# Nanobody recognition of a NifU N-terminal domain

The nanobody covers a surface of helices and loops on the NifU N-terminal domain-containing protein of the Microgenomates group NIF system for FeS cluster assembly. This surface mixes hydrophobic side chains with polar and charged groups.

Target sequence: MSDLYQEIILNHAGNPRNFGTLTHSTHTLKEANASCGDMVEMQLLIKNGKVQDVKWRGVGCAISTASCSMVSELIKGKPVAFAKKLTEELLLKEMGMNAILPTREKCLLLPLRALQHLP

Starting nanobody: QVQLVESGGGLVQPGGSLRLSCAASGFSSGEFSSYDLGWFRQAPGQGLEAVAAISSSGGYTYYADSVKGRFTISRDNSKNTLYLQMNSLRAEDTAVYYCAAEYSGRGPSPDYEYYWGQGTLVTVSS

Co-folded model of the target and the binder:
């Protein structure tokens, strides 16, 4: 396996991007994994169909933290439609993971499930 | 350093059985039990397929539809070992089988990460 891809996960988990709160958010999205206690709250500033800014907070494992960090960067500045179309396949690729155990899939998908609450 | 080493692969006739083992080393005492474990396989020219997985507690298992009823995953945390019992083998089960471990514990700084073995070849052929 490439050491570069492990570095991507470690970097995002240890230095999460867009972590915090957003003072003038238009949308607040919440999700949780009841079985393991992971949770996320995403705050978005959406104007003219575009995610102009995003912050998030939460608790979770390294994979859920890295996923939230990466998703927040991917959607910033993008149309809402793009944010709602993010896939597991794209996230795995961005995190440098060839595959994820099915028992851990919920950690990866936590922010994607939150985004599905967008109208 | 953590290592996962698979064993038990080989050549077997259709309808036969094999038992794969994955021995983990380099974990601190009790650390292995904080990992979800599983088996993936890759046939020539194909992508990786998740075959079976078992949660850290052992209370939840996953099987691909193609192996349900024929394969059984189990773990022995006291021996830091994962198993895959493969019965009623078919030619389409021919693949390199990989053991994987993914940290399932909580906390802001897990020792993380995922680990993969080097694989063991299973060939099902007359």
């Amino acid at each position: 396996m490439s050491d570069l891809y492990q570095e991507i996960i470690l970097n995002h988990a240890g230095n999460p991007r867009n972590f915090g709160t957003l003072t003038h958010s238009t949308h607040t999205l919440k999700e949780a994994n009841a079985s393991c206690g992971d949770m996320v709250e995403m705050q978005l500033l959406i104007k003219n169909g575009k995610v102009q800014d995003v912050k998030w907070r939460g608790v979770g494992c390294a994979i859920s933290t890295a996923s939230c960090s990466m998703v927040s960067e991917l959607i910033k500045g993008k149309p809402v439609a793009f944010a709602k179309k993010l896939t597991e396949e794209l996230l795995l690729k961005e995190m440098g993971m060839n595959a994820i155990l099915p028992t851990r899939e919920k950690c990866l998908l936590l922010p994607l499930r939150a985004l599905q609450h967008l109208p | 350093q953590v290592q996962l080493v698979e064993s038990g692969g080989g050549l077997v006739q259709p309808g036969g059985s094999l038992r794969l083992s994955c021995a983990a080393s380099g974990f601190s005492s009790g650390e292995f039990s904080s990992y979800d474990l599983g088996w993936f396989r890759q046939a020539p020219g194909q992508g990786l397929e998740a075959v079976a997985a078992i949660s850290s507690s052992g209370g939840y298992t996953y099987y691909a539809d193609s192996v349900k009823g024929r394969f059984t995953i189990s773990r022995d945390n006291s021996k830091n070992t994962l198993y895959l019992q493969m019965n009623s083998l078919r030619a389409e089960d021919t693949a390199v089988y990989y053991c994987a471990a993914e940290y399932s514990g909580r906390g802001p700084s897990p020792d993380y990460e995922y680990y993969w073995g080097q694989g063991t070849l299973v060939t099902v052929s007359s």

Numbering runs sequentially along each chain, without an antibody scheme. Initially, the binder's framework and CDRs cover target Ala99 through Arg104, while CDR3 also reaches target Asp38 and the helix bearing Gln6. All structures and outcomes here are computed predictions, not measurements. Each candidate is compared with the parent, the best design so far.

## A53S

The computed result for A53S is tighter binding. In CDR2, alanine only grazes target Leu101, Pro102 and Thr103. Serine rests against the latter two and hydrogen-bonds to Thr103, plausibly because it adds a hydroxyl with little bulk. Binder Glu102 trades a bond to the target's Leu101 backbone for a salt bridge with Arg104. The edit is kept.

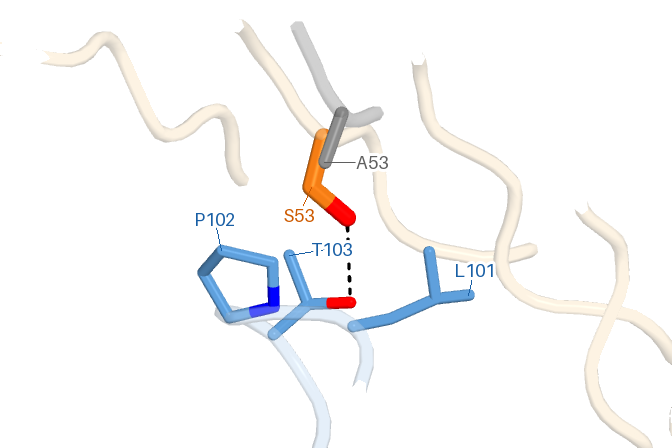
A53S beside target Leu101, Pro102 and Thr103, with the old side chain gray, the new orange and target residues blue. These views use one predicted model apiece and draw its polar contacts as dashes; some don't hold up in repeat predictions, and the text doesn't count them.

## S104F/E113T

Against the parent, S104F/E113T is predicted to make a poorer binder. In the parent's CDR3, Ser104 touches target Arg104 and Glu113 hydrogen-bonds to target Gln6. The candidate has no reliable pose to explain the decline and is dropped.

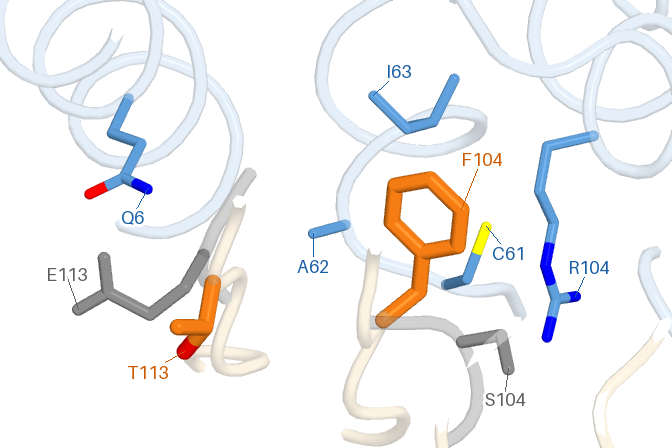
S104F/E113T with target Gln6, Cys61, Ile63 and Arg104.

## D36V/S104L

Modelled binding after D36V/S104L is far worse than the parent's. Both original residues contact target Arg104, and Asp36 in CDR1 hydrogen-bonds to target Thr103, as a valine side chain cannot. The new pose is uncertain, and neither edit can be singled out.

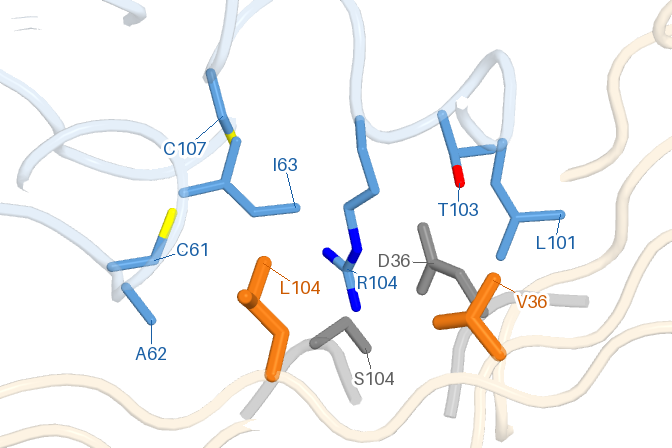
D36V/S104L with target Ile63, Thr103 and Arg104.

## D111E/Y114S

After D111E/Y114S, the binder is expected to gain affinity. In CDR3, Asp111 has no steady contact, whereas glutamate brushes target Leu10 and Ala62. Binder Tyr114 lies against target Tyr5 and bonds through its backbone to Gln6, which serine merely skims.

These contacts do not readily explain the gain. The loop may resettle, since binder Tyr103 gains a backbone bond to target Arg104 and binder Pro110 meets target Ala13. Both edits are kept.

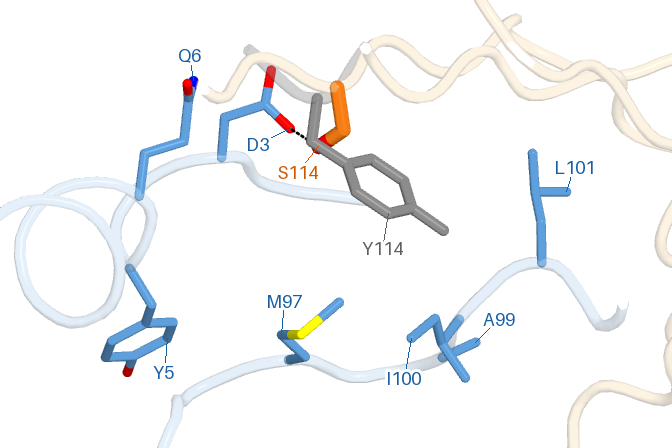
Y114S with target Tyr5, Gln6 and Leu101.

## Y62I/S114M

Y62I/S114M brings a large predicted improvement. In CDR2, isoleucine retains tyrosine's contact with target Pro102 and adds Thr103, whose backbone now bonds to binder Ser53. Binder Met114 replaces serine's glancing contact with packing against target Tyr5 and Leu101 and a backbone bond to Tyr5. Both hydrophobic side chains seem to fit well, though their contributions cannot be separated. This candidate becomes the parent.

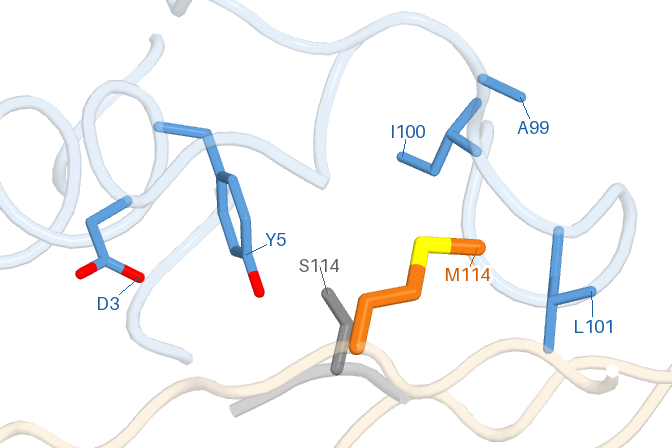
S114M with target Tyr5, Ile100 and Leu101.

## S104N/Y112I

For S104N/Y112I, computed binding strength shrinks sharply. Asparagine, like serine, touches target Arg104. Tyr112 in CDR3, however, spans target Tyr5, Ile9, Ile63 and Met97 and bonds through its backbone to Gln6, while isoleucine meets only Gln6. Uncovering this largely hydrophobic patch probably contributes to the loss. The parent stands.

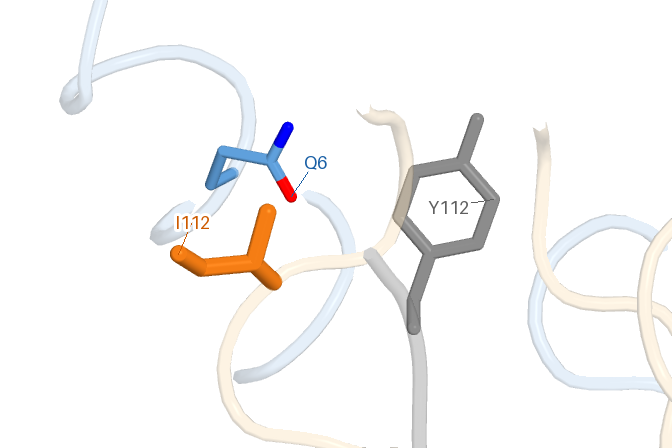
Y112I near target Gln6, with the old binder superimposed on the new pose.

## D36Q

D36Q is computed to give much weaker binding. Glutamine preserves aspartate's bond to target Thr103 and its contact with Arg104. Elsewhere, binder Tyr112 loses target Gln6 and Met97, and binder Glu102 loses its bond to the target's Leu101 backbone, present again in this parent. The longer, neutral side chain may shift the interface and weaken attraction to the arginine.

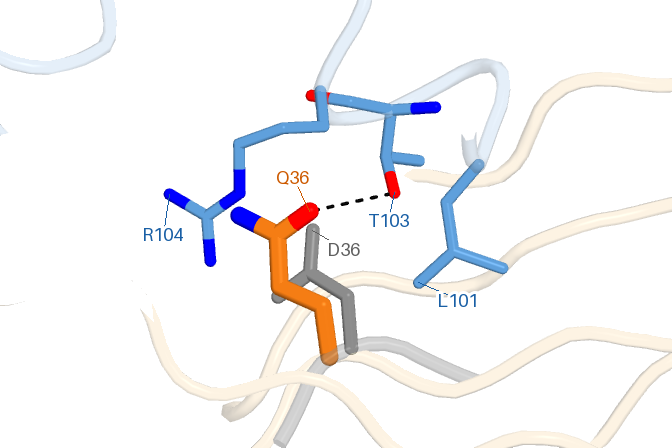
D36Q with target Leu101, Thr103 and Arg104.

## S53A/Y112F

Relative to the parent, S53A/Y112F is predicted to leave a far poorer binder. Alanine keeps target Pro102 but forfeits serine's hydrogen bonds to Thr103. Phenylalanine still covers target Tyr5, Ile9 and Ile63 and adds Leu10, but loses Met97 and the backbone bond to Gln6. Each edit removes a hydroxyl, and either could matter.

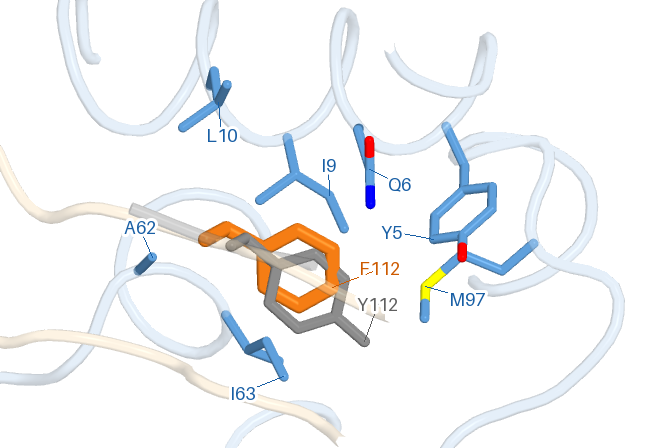
Y112F with target Tyr5, Ile9, Ile63 and Met97.

## Y112A

Predicted binding after Y112A falls far below the parent's. Alanine abandons tyrosine's hydrophobic patch and scarcely reaches target Gln6. Neighbouring binder Glu113 and Met114 also lose hydrogen bonds, suggesting that the ring both buries surface and positions this stretch of CDR3.

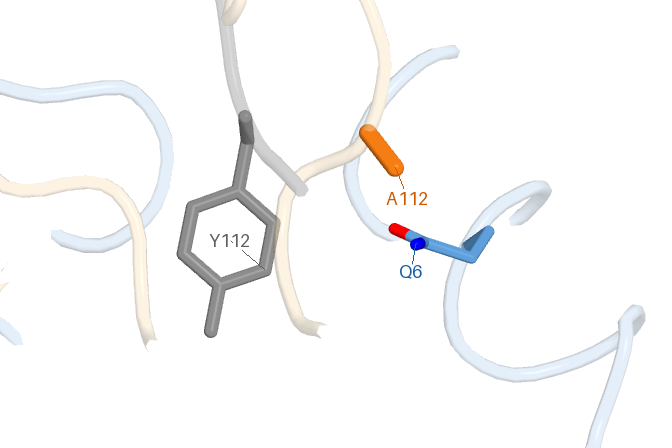
Y112A near target Gln6, with the old binder superimposed on the new pose.

## S53F

After S53F, a large loss of affinity is expected. Serine fits against target Pro102 and bonds to the side chain and backbone of Thr103. A phenyl ring lacks the hydroxyl and is probably too bulky here, although no dependable pose confirms a clash.

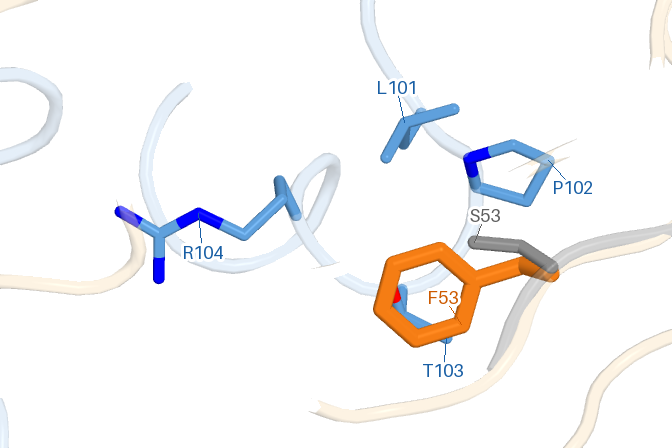
S53F overlaid on the parent's pose, beside target Pro102 and Thr103.

## S104Q

S104Q brings a severe predicted impairment. Serine contacts only target Arg104, while glutamine adds target Cys61 and Ile63 and bonds to the backbone of Ala62 and Ile63. Meanwhile, binder Glu102 loses its bond to target Leu101, and binder Tyr112 loses target Gln6 and Met97. The added contacts appear to displace more useful ones.

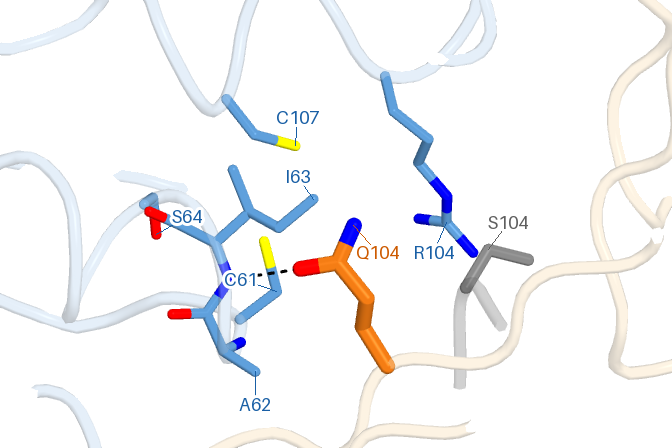
S104Q with target Cys61, Ala62, Ile63 and Arg104.

## Y112V

For Y112V, modelled binding strength drops steeply. Valine touches only target Gln6, and binder Glu102 loses its salt bridge to target Arg104. A short, branched side chain apparently cannot reach the patch that tyrosine covers, despite being hydrophobic.

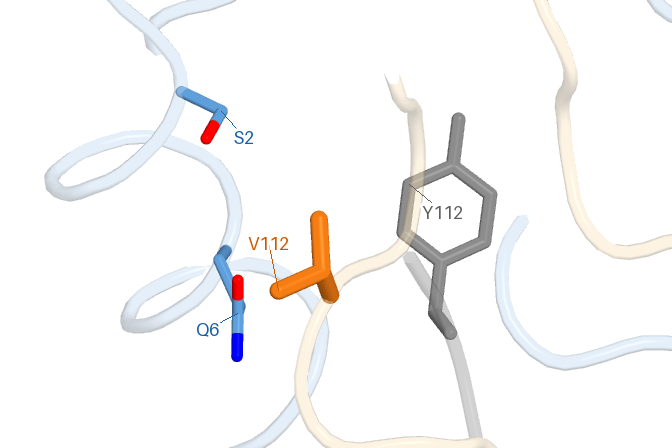
Y112V near target Ser2 and Gln6, with the old binder superimposed on the new pose.

## I62N/Y103F

The calculation for I62N/Y103F gives much weaker binding. In CDR3, Phe103 preserves tyrosine's backbone bond to target Arg104. Binder Asn62 keeps target Pro102 but loses Thr103, which also loses packing from binder Tyr60 and a bond from binder Ser53. This suggests a loosened CDR2, though neither edit is tested alone.

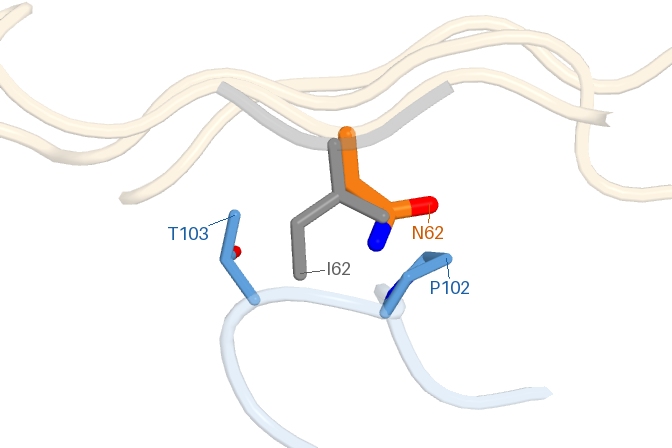
I62N with target Pro102 and Thr103.

## I62Y/E113L

Compared with the parent, I62Y/E113L is predicted to bind far more poorly. Binder Tyr62 reaches target Pro102 but not Thr103. Binder Leu113 replaces glutamate's hydrogen bond to target Gln6 with a backbone bond and settles against Ile9, Leu10 and Ala62. That extra burial seemingly fails to offset the losses, which include binder Ser53's bond to the target's Thr103 backbone.

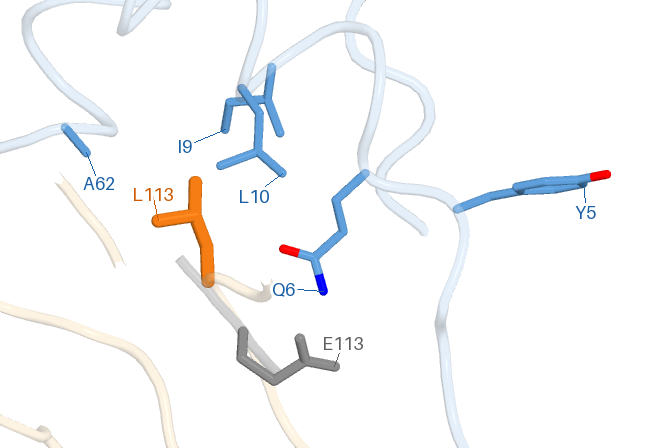
E113L with target Gln6, Ile9, Leu10 and Ala62.

## M114D

Computed binding after M114D is much worse than the parent's. Aspartate touches and hydrogen-bonds to target Tyr5 but gives up methionine's contact with Leu101. Binder Tyr112 and Glu113 also lose their bonds to target Gln6. A short, charged group probably suits this hydrophobic site poorly.

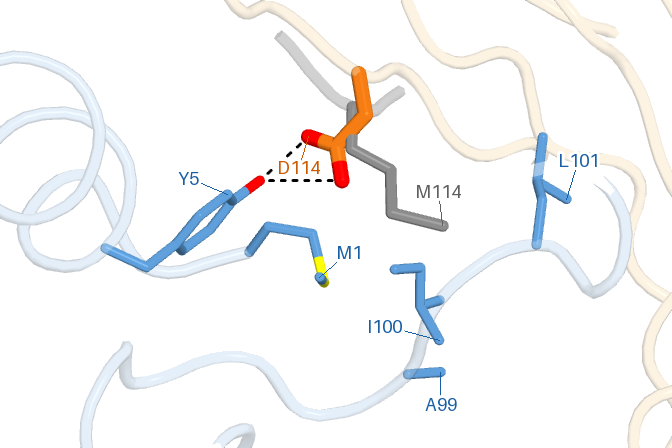
M114D with target Met1, Tyr5 and Leu101.

## S104F

After S104F alone, the binder is expected to lose substantial affinity. Phenylalanine keeps serine's contact with target Arg104 and adds Cys61 and Ile63. However, binder Tyr112 loses target Ile63, and binder Glu102 loses its salt bridge, as though the ring crowds out its neighbours.

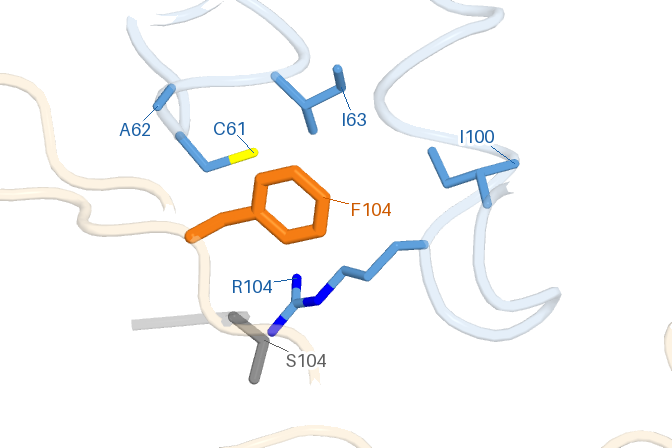
S104F with target Cys61, Ile63 and Arg104.

## D36V/M114Q

D36V/M114Q produces a major predicted impairment. Valine removes the carboxylate that bonds to target Thr103, and glutamine puts a polar amide where methionine meets target Tyr5 and Leu101. Either could be costly, but no trustworthy pose shows how.

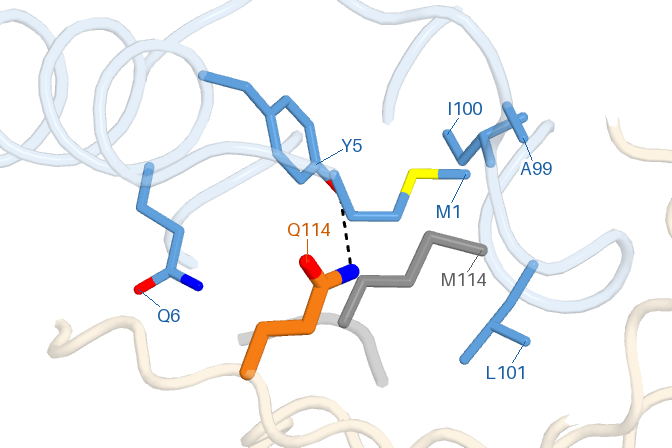
M114Q with target Tyr5, Gln6 and Leu101.

## What the target wants

The best design comes from the Y62I/S114M candidate. It carries A53S/Y62I/D111E/Y114M relative to the start, has a confidently modelled interface and is predicted to bind far better.

Final nanobody: QVQLVESGGGLVQPGGSLRLSCAASGFSSGEFSSYDLGWFRQAPGQGLEAVASISSSGGYTIYADSVKGRFTISRDNSKNTLYLQMNSLRAEDTAVYYCAAEYSGRGPSPEYEMYWGQGTLVTVSS

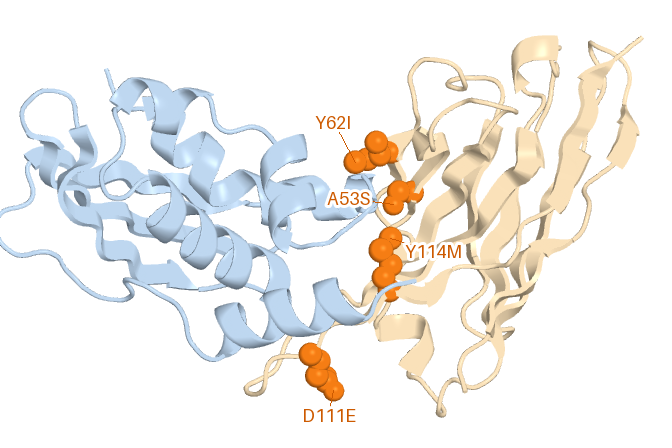
The final complex, with the target pale blue, the binder pale orange and side chains that differ from the start as orange spheres.

Around target Pro102, Thr103 and Arg104, the predictions favor a binder with a small hydroxyl-bearing residue at 53, a short acid at 36 and, on evidence from paired edits, isoleucine at 62. Near target Tyr5, they favor binder Tyr112 for its aromatic reach and Met114 for its flexible hydrophobic chain. Binder Glu102 and Arg106 form salt bridges with target Arg104 and Asp38, respectively, though no edit tests them.

The predictions disfavor bulk at binder positions 53 and 104, aliphatic replacements at 112 and aspartate at 114. They also argue against adding contacts at one position when established ones elsewhere give way.